The target is an oxidoreductase from Dietzia.

Target sequence: MALFGRRKSNSKYDGGRPISPEDLEHFRTWCATRAGIDGYVEPATVVNPVSLLLVDILGEYTRRPIGSWDAADRLGRELGFAVYAADETGYPRRMRERDEAMRLKQKRERRERMREEMRRLEQERNER

Starting minibinder sequence: SNPDIEVKVKKMGDKYLVDLKIDGYKKRFPIPEERAEKALELTTHPILKRIFRKILEAIKEVQ

The predicted pose of the binder on its target:
């Protein structure tokens, strides 16, 4: 259990918008079928509110606004995840590795579709 | 792909402490048996389904 990532409330993690019922249900539903979840509280910026990002064992993630660190921490106790400060711990390597794997897969698939289209066009040209 | 999945559990009060290894990544987390059962029923992701199946098998072995 990584309790050292938990922080006492301070102003950059407070004053967010209370989580909507829709977003709360989203987190509950998202967590119910996943394993190895960690939570990351993201401080407010000029353009984005305080938010909670959850990451599962596979590196898949979801993100929604949340009101405060304390709200995220309470949700983590309910749903079974530890909470970390994103700007202090960074994000887990499994997130970046999954994003890179998905990017490479999409690139391969795009190339394959392009090769198939080029073969189709060449066949049409040769037919007449 | 088809990752290697290893699961061990230890009873911890009314929950189980899960040691999960998947393709070299390791994670330890607590889970009530009831939550694992519900997750297996509801998840459609094949890798997650395999994980929860192995968790429940491991729980059965330590009961």
């Amino acid at each position: 259990m990584a309790l050292f990532g938990r922080r006492k409330s301070n102003s950059k993690y407070d004053g967010g918008r209370p989580i909507s019922p829709e977003d709360l249900e989203h987190f509950r539903t998202w967590c119910a079928t996943r394993a190895g979840i960690d939570g990351y509280v993201e401080p407010a910026t000029v353009v984005n509110p305080v938010s909670l990002l959850l990451v599962d064992i596979l590196g898949e993630y979801t993100r929604r606004p949340i009101g405060s660190w304390d709200a995220a921490d309470r949700l983590g106790r309910e749903l079974g995840f530890a909470v970390y400060a994103a700007d202090e711990t960074g994000y887990p390597r499994r997130m970046r590795e999954r994003d890179e794997a998905m990017r490479l897969k999409q690139k391969r698939e795009r190339r394959e579709r392009m090769r198939e289209e080029m073969r189709r066009l060449e066949q049409e040209r040769n037919e007449r | 792909s088809n990752p290697d999945i290893e699961v061990k559990v230890k009873k911890m009060g009314d929950k189980y402490l899960v040691d999960l290894k998947i393709d070299g990544y390791k994670k330890r987390f607590p889970i009530p048996e009831e939550r694992a059962e519900k997750a297996l029923e509801l998840t459609t992701h094949p890798i997650l389904k395999r994980i929860f199946r192995k968790i429940l098998e491991a729980i059965k072995e330590v009961q």

All structures and outcomes here are computational predictions, not experimental measurements.

The first design combines K27A and E37K. The binder's K27, on strand 3, lies against target G36 and I57 and forms a salt bridge with target D38, while E37, on helix 1, makes no lasting contact. Computed binding goes up, and this design becomes the current lead. A27 only grazes G36 and I57, and K37 has no steady partner. The salt bridge appears dispensable, but neither mutation can be credited alone.

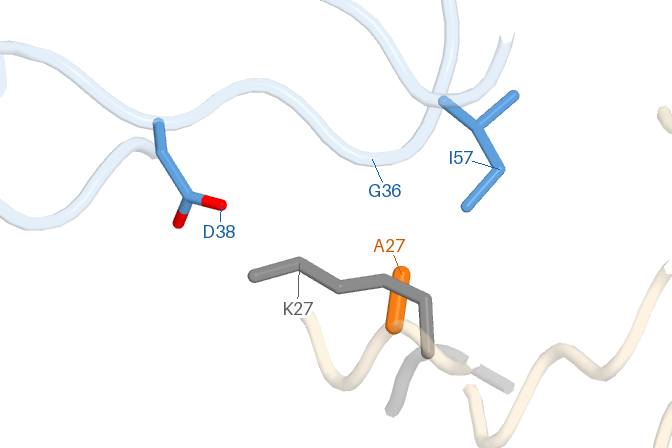
Binder mutation K27A near target G36, D38 and I57, with the old side chain gray, the new one orange and target residues blue. Here and below, any dashes link polar atoms that lie close in one sampled model; the description keeps to bonds found in a majority of the models.

Next, I51F changes a helix 2 residue that lightly touches target A35 and I57. Computed binding goes down sharply against the current lead, and no reliable bound arrangement emerges. The larger, rigid ring may not fit where isoleucine sits.

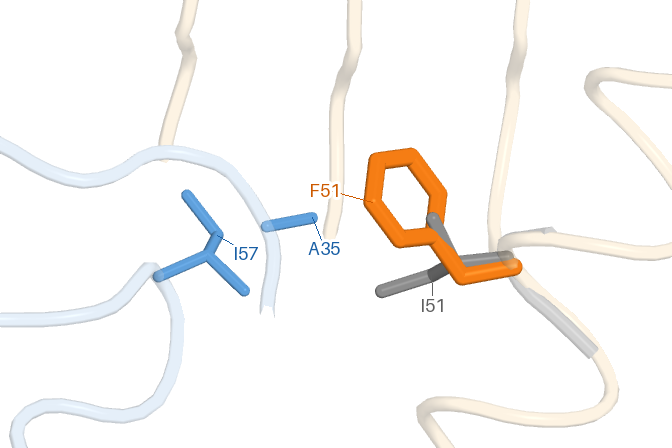
I51F beside target A35 and I57.

Also on helix 2, L48A shortens a leucine that rests against target R34 and L58. Computed binding goes up, so L48A joins the current lead. A48 just brushes target T33, while binder Y25 gains contact with target I57. Removing bulk here may let the binder settle better elsewhere.

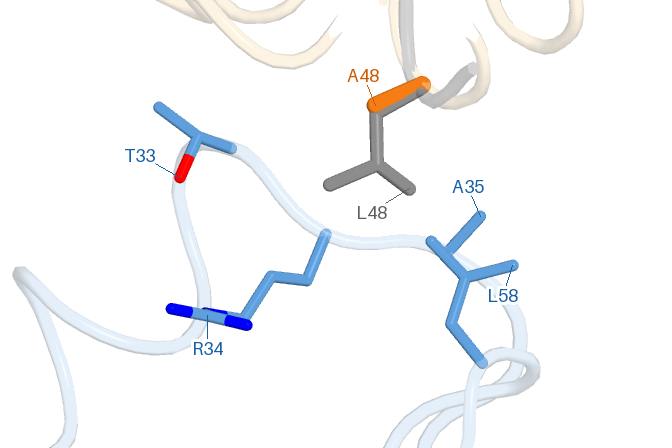
L48A with target T33, R34, A35 and L58.

On strand 3, F29L replaces a ring that covers target A35 and G36. The result is a large drop in computed binding, and the mutation is discarded. The binder can no longer be placed with confidence. Perhaps branched leucine loses the ring's flat fit against this backbone and offers nothing in return.

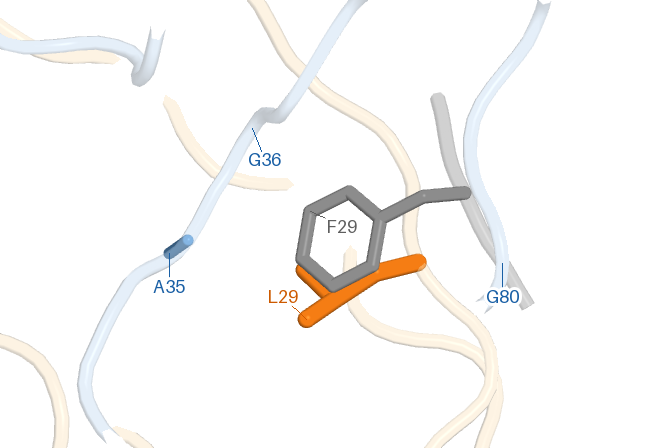
F29L near target A35, G36 and G80.

R35L alters helix 1, where the binder's arginine donates a hydrogen bond to the backbone of target L79. Computed binding goes far down, leaving no trustworthy model of the complex. A leucine side chain cannot make that bond, but the cost could equally come from a poor fit of leucine itself.

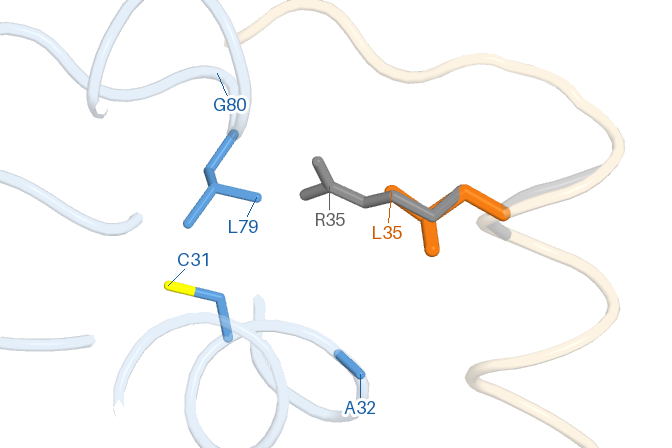
R35L overlaid on the earlier design's pose, with target C31, A32, L79 and G80.

In the loop before helix 2, H45M replaces a histidine that leans on target L58. Computed binding falls steeply, and the binder's position becomes uncertain. Methionine would ordinarily suit a leucine neighbor, so histidine's flat shape or polarity may matter more than hydrophobicity.

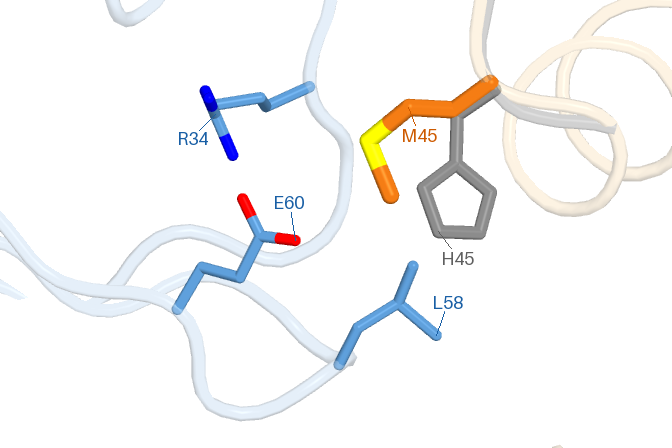
H45M overlaid on the earlier design's pose, with target R34, L58 and E60.

The next design pairs R35K with I47L. Binder R35 bonds to the backbone of target L79, and I47, on helix 2, sits against target L58. Computed binding goes down by a wide margin, with no dependable pose. Although charge and hydrophobicity are preserved, lysine's shorter reach or leucine's different branching could be responsible.

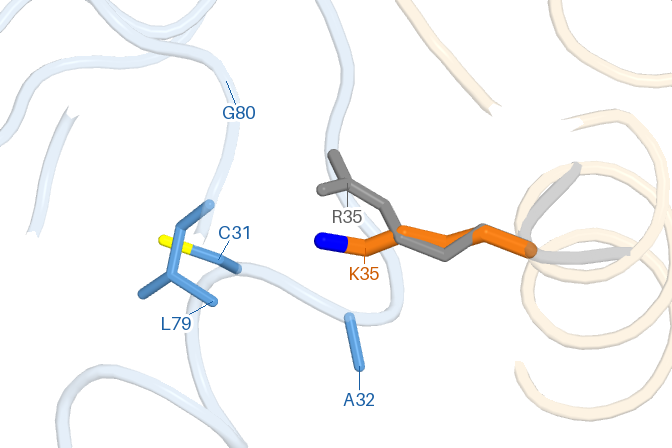
R35K overlaid on the earlier design's pose, with target C31, A32, L79 and G80.

H45N puts a small amide in place of the loop histidine that contacts target L58. Computed binding goes down heavily. N45 only skims target L58 and E60. Since neither methionine nor asparagine substitutes, the ring itself probably supplies the useful fit against L58.

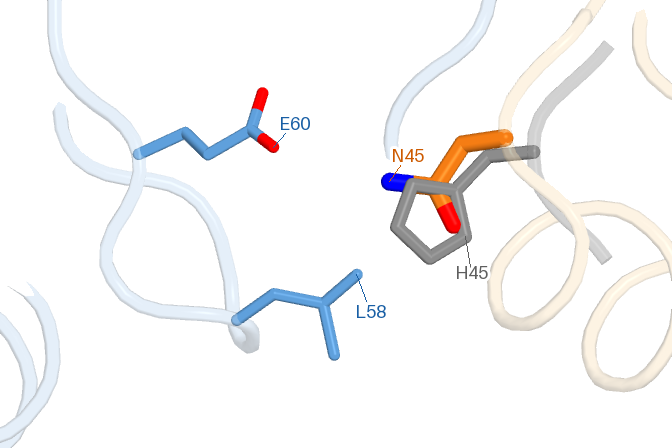
H45N beside target L58 and E60.

F29N brings the same amide to strand 3, replacing the phenylalanine over target A35 and G36. Computed binding goes up, and the current lead now carries F29N along with K27A, E37K and L48A. N29 keeps contact with G36 and hydrogen bonds to the backbone of target I37 and G80, while binder L20 and I51 now pack against target A35. Asparagine likely succeeds where leucine does not because it can pair with exposed backbone groups. A site occupied by a hydrophobic residue can thus have polar partners to offer.

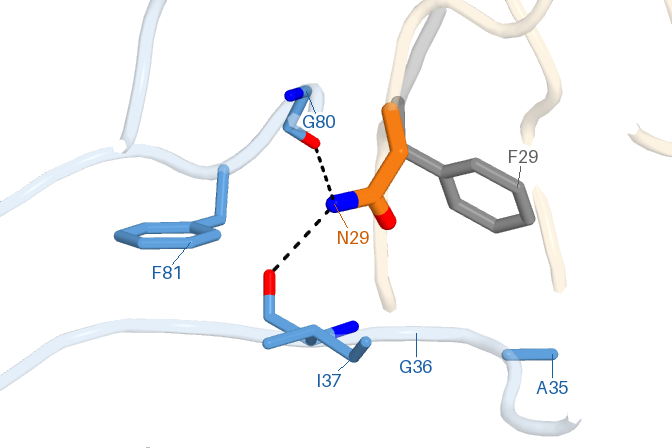
F29N among target A35, G36, I37, G80 and F81.

R35I changes the helix 1 arginine, which in the current lead both packs against target L79 and bonds to its backbone. Computed binding drops far below that of the lead, and no convincing pose is found. As with leucine, a branched hydrophobic side chain may be ill suited beside this polar backbone.

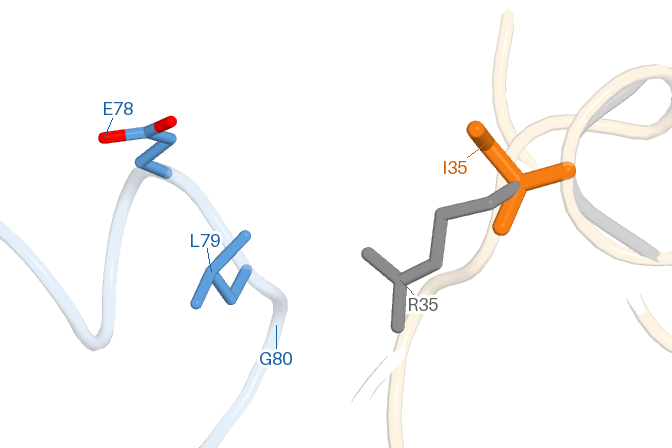
R35I overlaid on the earlier design's pose, with target E78, L79 and G80.

Further along helix 1, A39K lengthens a residue in faint contact with target A32 and T33. Computed binding goes down markedly, and the complex is no longer confidently modelled. There may be room for a methyl group here but not for a long, charged chain.

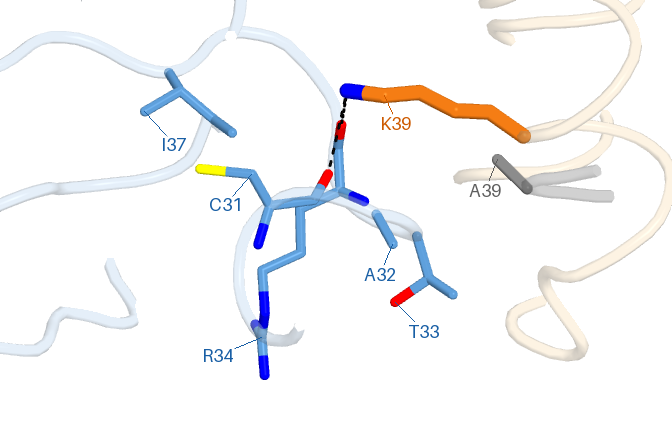
A39K with target C31, A32, T33, R34 and I37.

H45E and F52I come together. The loop histidine contacts target L58, and F52, on helix 2, lies across target T33, R34 and A35. A steep fall in computed binding follows, without a reliable pose. Losing either ring could explain it, and the earlier losses at H45 mean that F52I cannot be singled out.

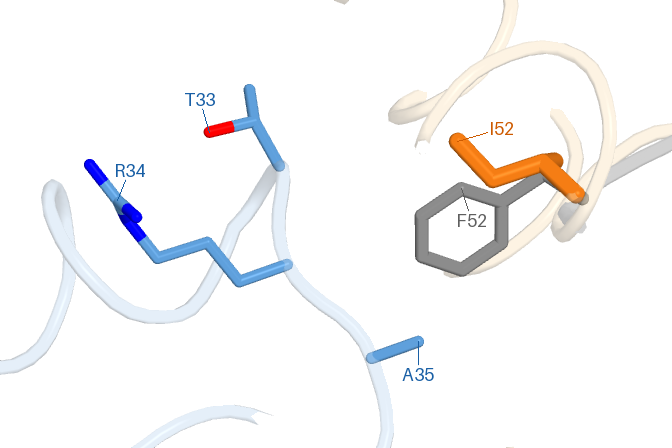
F52I overlaid on the earlier design's pose, with target T33, R34 and A35.

Another design combines Y25D and R35A. Y25, on strand 3, touches target I57, R93, R94 and E97 and hydrogen bonds to E97, while binder R35 engages target L79. Computed binding stays about level, and the current lead is retained. D25 still meets I57 and R94, the new alanine has no steady contact, and binder T43 gains a hydrogen bond to the backbone of target T33.

Arginine at binder position 35 is therefore not indispensable. Alanine may be tolerated where larger replacements are not, or aspartate's attraction to target R94 and the new T43 bond may offset a loss.

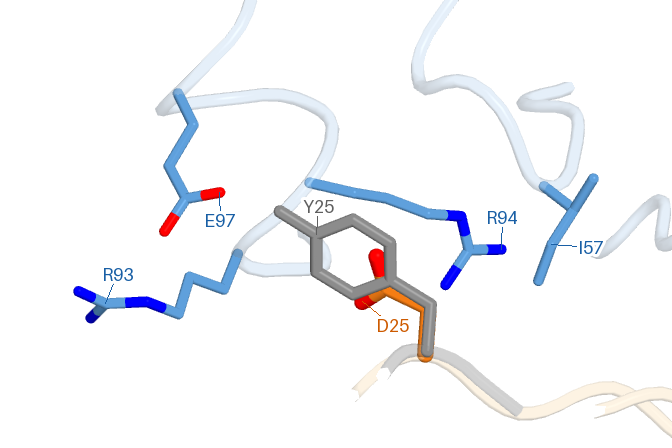
Y25D with target I57, R93, R94 and E97.

F52M alone exchanges the helix 2 ring spanning target T33, R34 and A35 for a flexible hydrophobic chain. Computed binding goes down sharply, and the binder has no well-defined placement. This suggests that the broad, rigid face of phenylalanine matters along this stretch of the target.

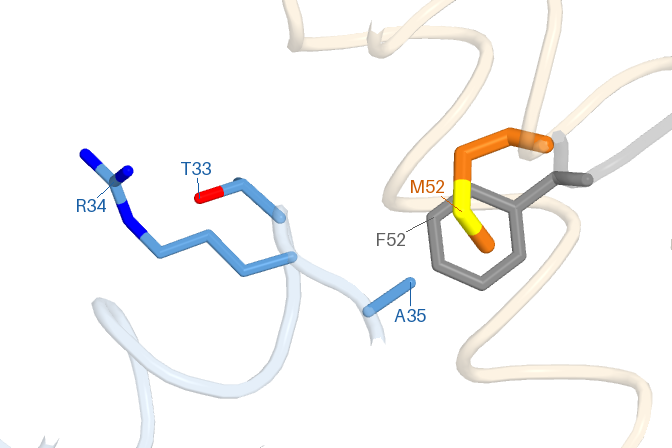
F52M beside target T33, R34 and A35.

K26M and L42R remove a positive charge from strand 3 and add one to helix 1. K26 brushes target I57 and R94, and L42 grazes target T33. Computed binding is essentially unchanged, and neither mutation is kept. M26 lightly touches I57, as R42 does T33, so both probably sit at the rim of the interface, where flexible chains can turn toward solvent.

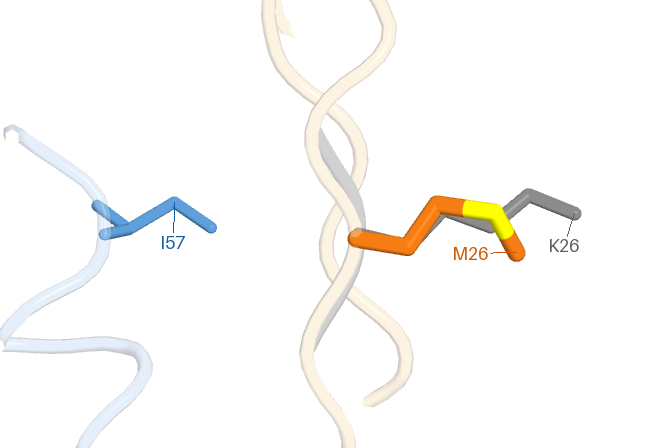
K26M near target I57.

L20F and L42F each replace a leucine with a ring. L20, on strand 2, packs against target A35 and I57, while L42 has only its faint contact with target T33. Computed binding goes far down. F20 meets target A35 and G36 but not I57, F42 still skims T33, and binder I51 loses its packing against target A35. New hydrogen bonds to the target backbone appear, from binder N29 to G36 and from binder R35 to C31 and R34. F20 plausibly disturbs packing that these bonds cannot make up for, though a cost from F42 is not excluded.

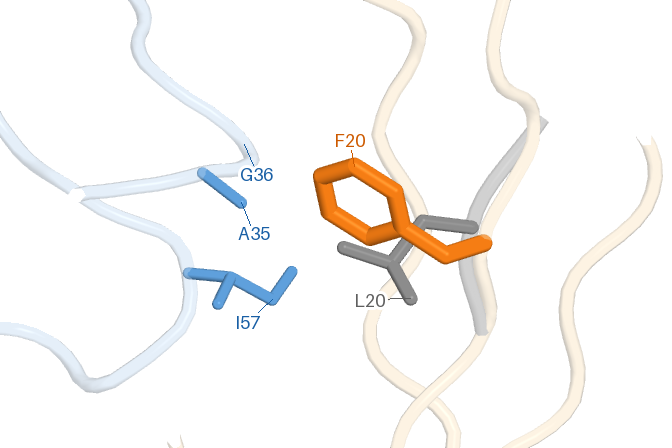
L20F with target A35, G36 and I57.

I47N and F52S make helix 2 more polar, at the residue against target L58 and the one across target T33, R34 and A35, respectively. Computed binding goes down greatly. Neither new residue holds a steady contact, and the binder adopts a different pose. The original hydrophobic side chains likely help hold this helix in place.

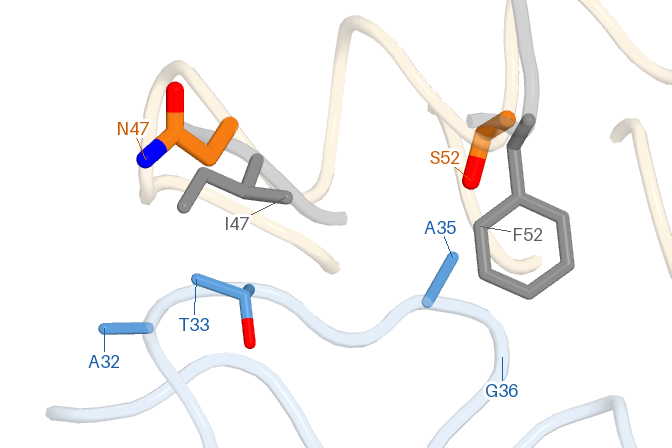
F52S and I47N near target A32, T33, A35 and G36, with the old binder overlaid on the new pose.

The best design overall carries K27A, F29N, E37K and L48A. Its computed binding is far above that of the start, and its interface is confidently predicted.

Final sequence: SNPDIEVKVKKMGDKYLVDLKIDGYKARNPIPEERAKKALELTTHPIAKRIFRKILEAIKEVQ

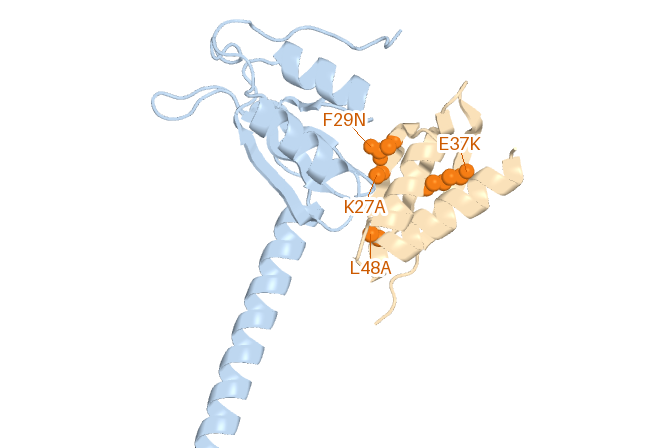
The whole final complex, with the target pale blue, the binder pale orange and side chains that differ from the start as orange spheres.

The predictions favor a binder that fits closely against the target's loops. Aliphatic side chains at binder L20, I22 and I51 together cover target A35 and I57. The H45 ring and branched I47 meet target L58, while aromatic F52 spans target T33 to A35, with binder T43 also resting on T33. Polar contacts complete the interface: the amide of binder N29 bonds to the backbone of target I37 and G80, with binder P30 against G80. Binder Y25 reaches target E97 and binder R35 reaches target L79, although aspartate and alanine together do about as well at those positions.

Small side chains are favored at binder position 48 and, on less direct evidence, at 27. The predictions argue against removing the rings at 45 and 52, adding bulk at 39, 51 and probably 20, and placing leucine at 29 or a branched hydrophobic residue at 35.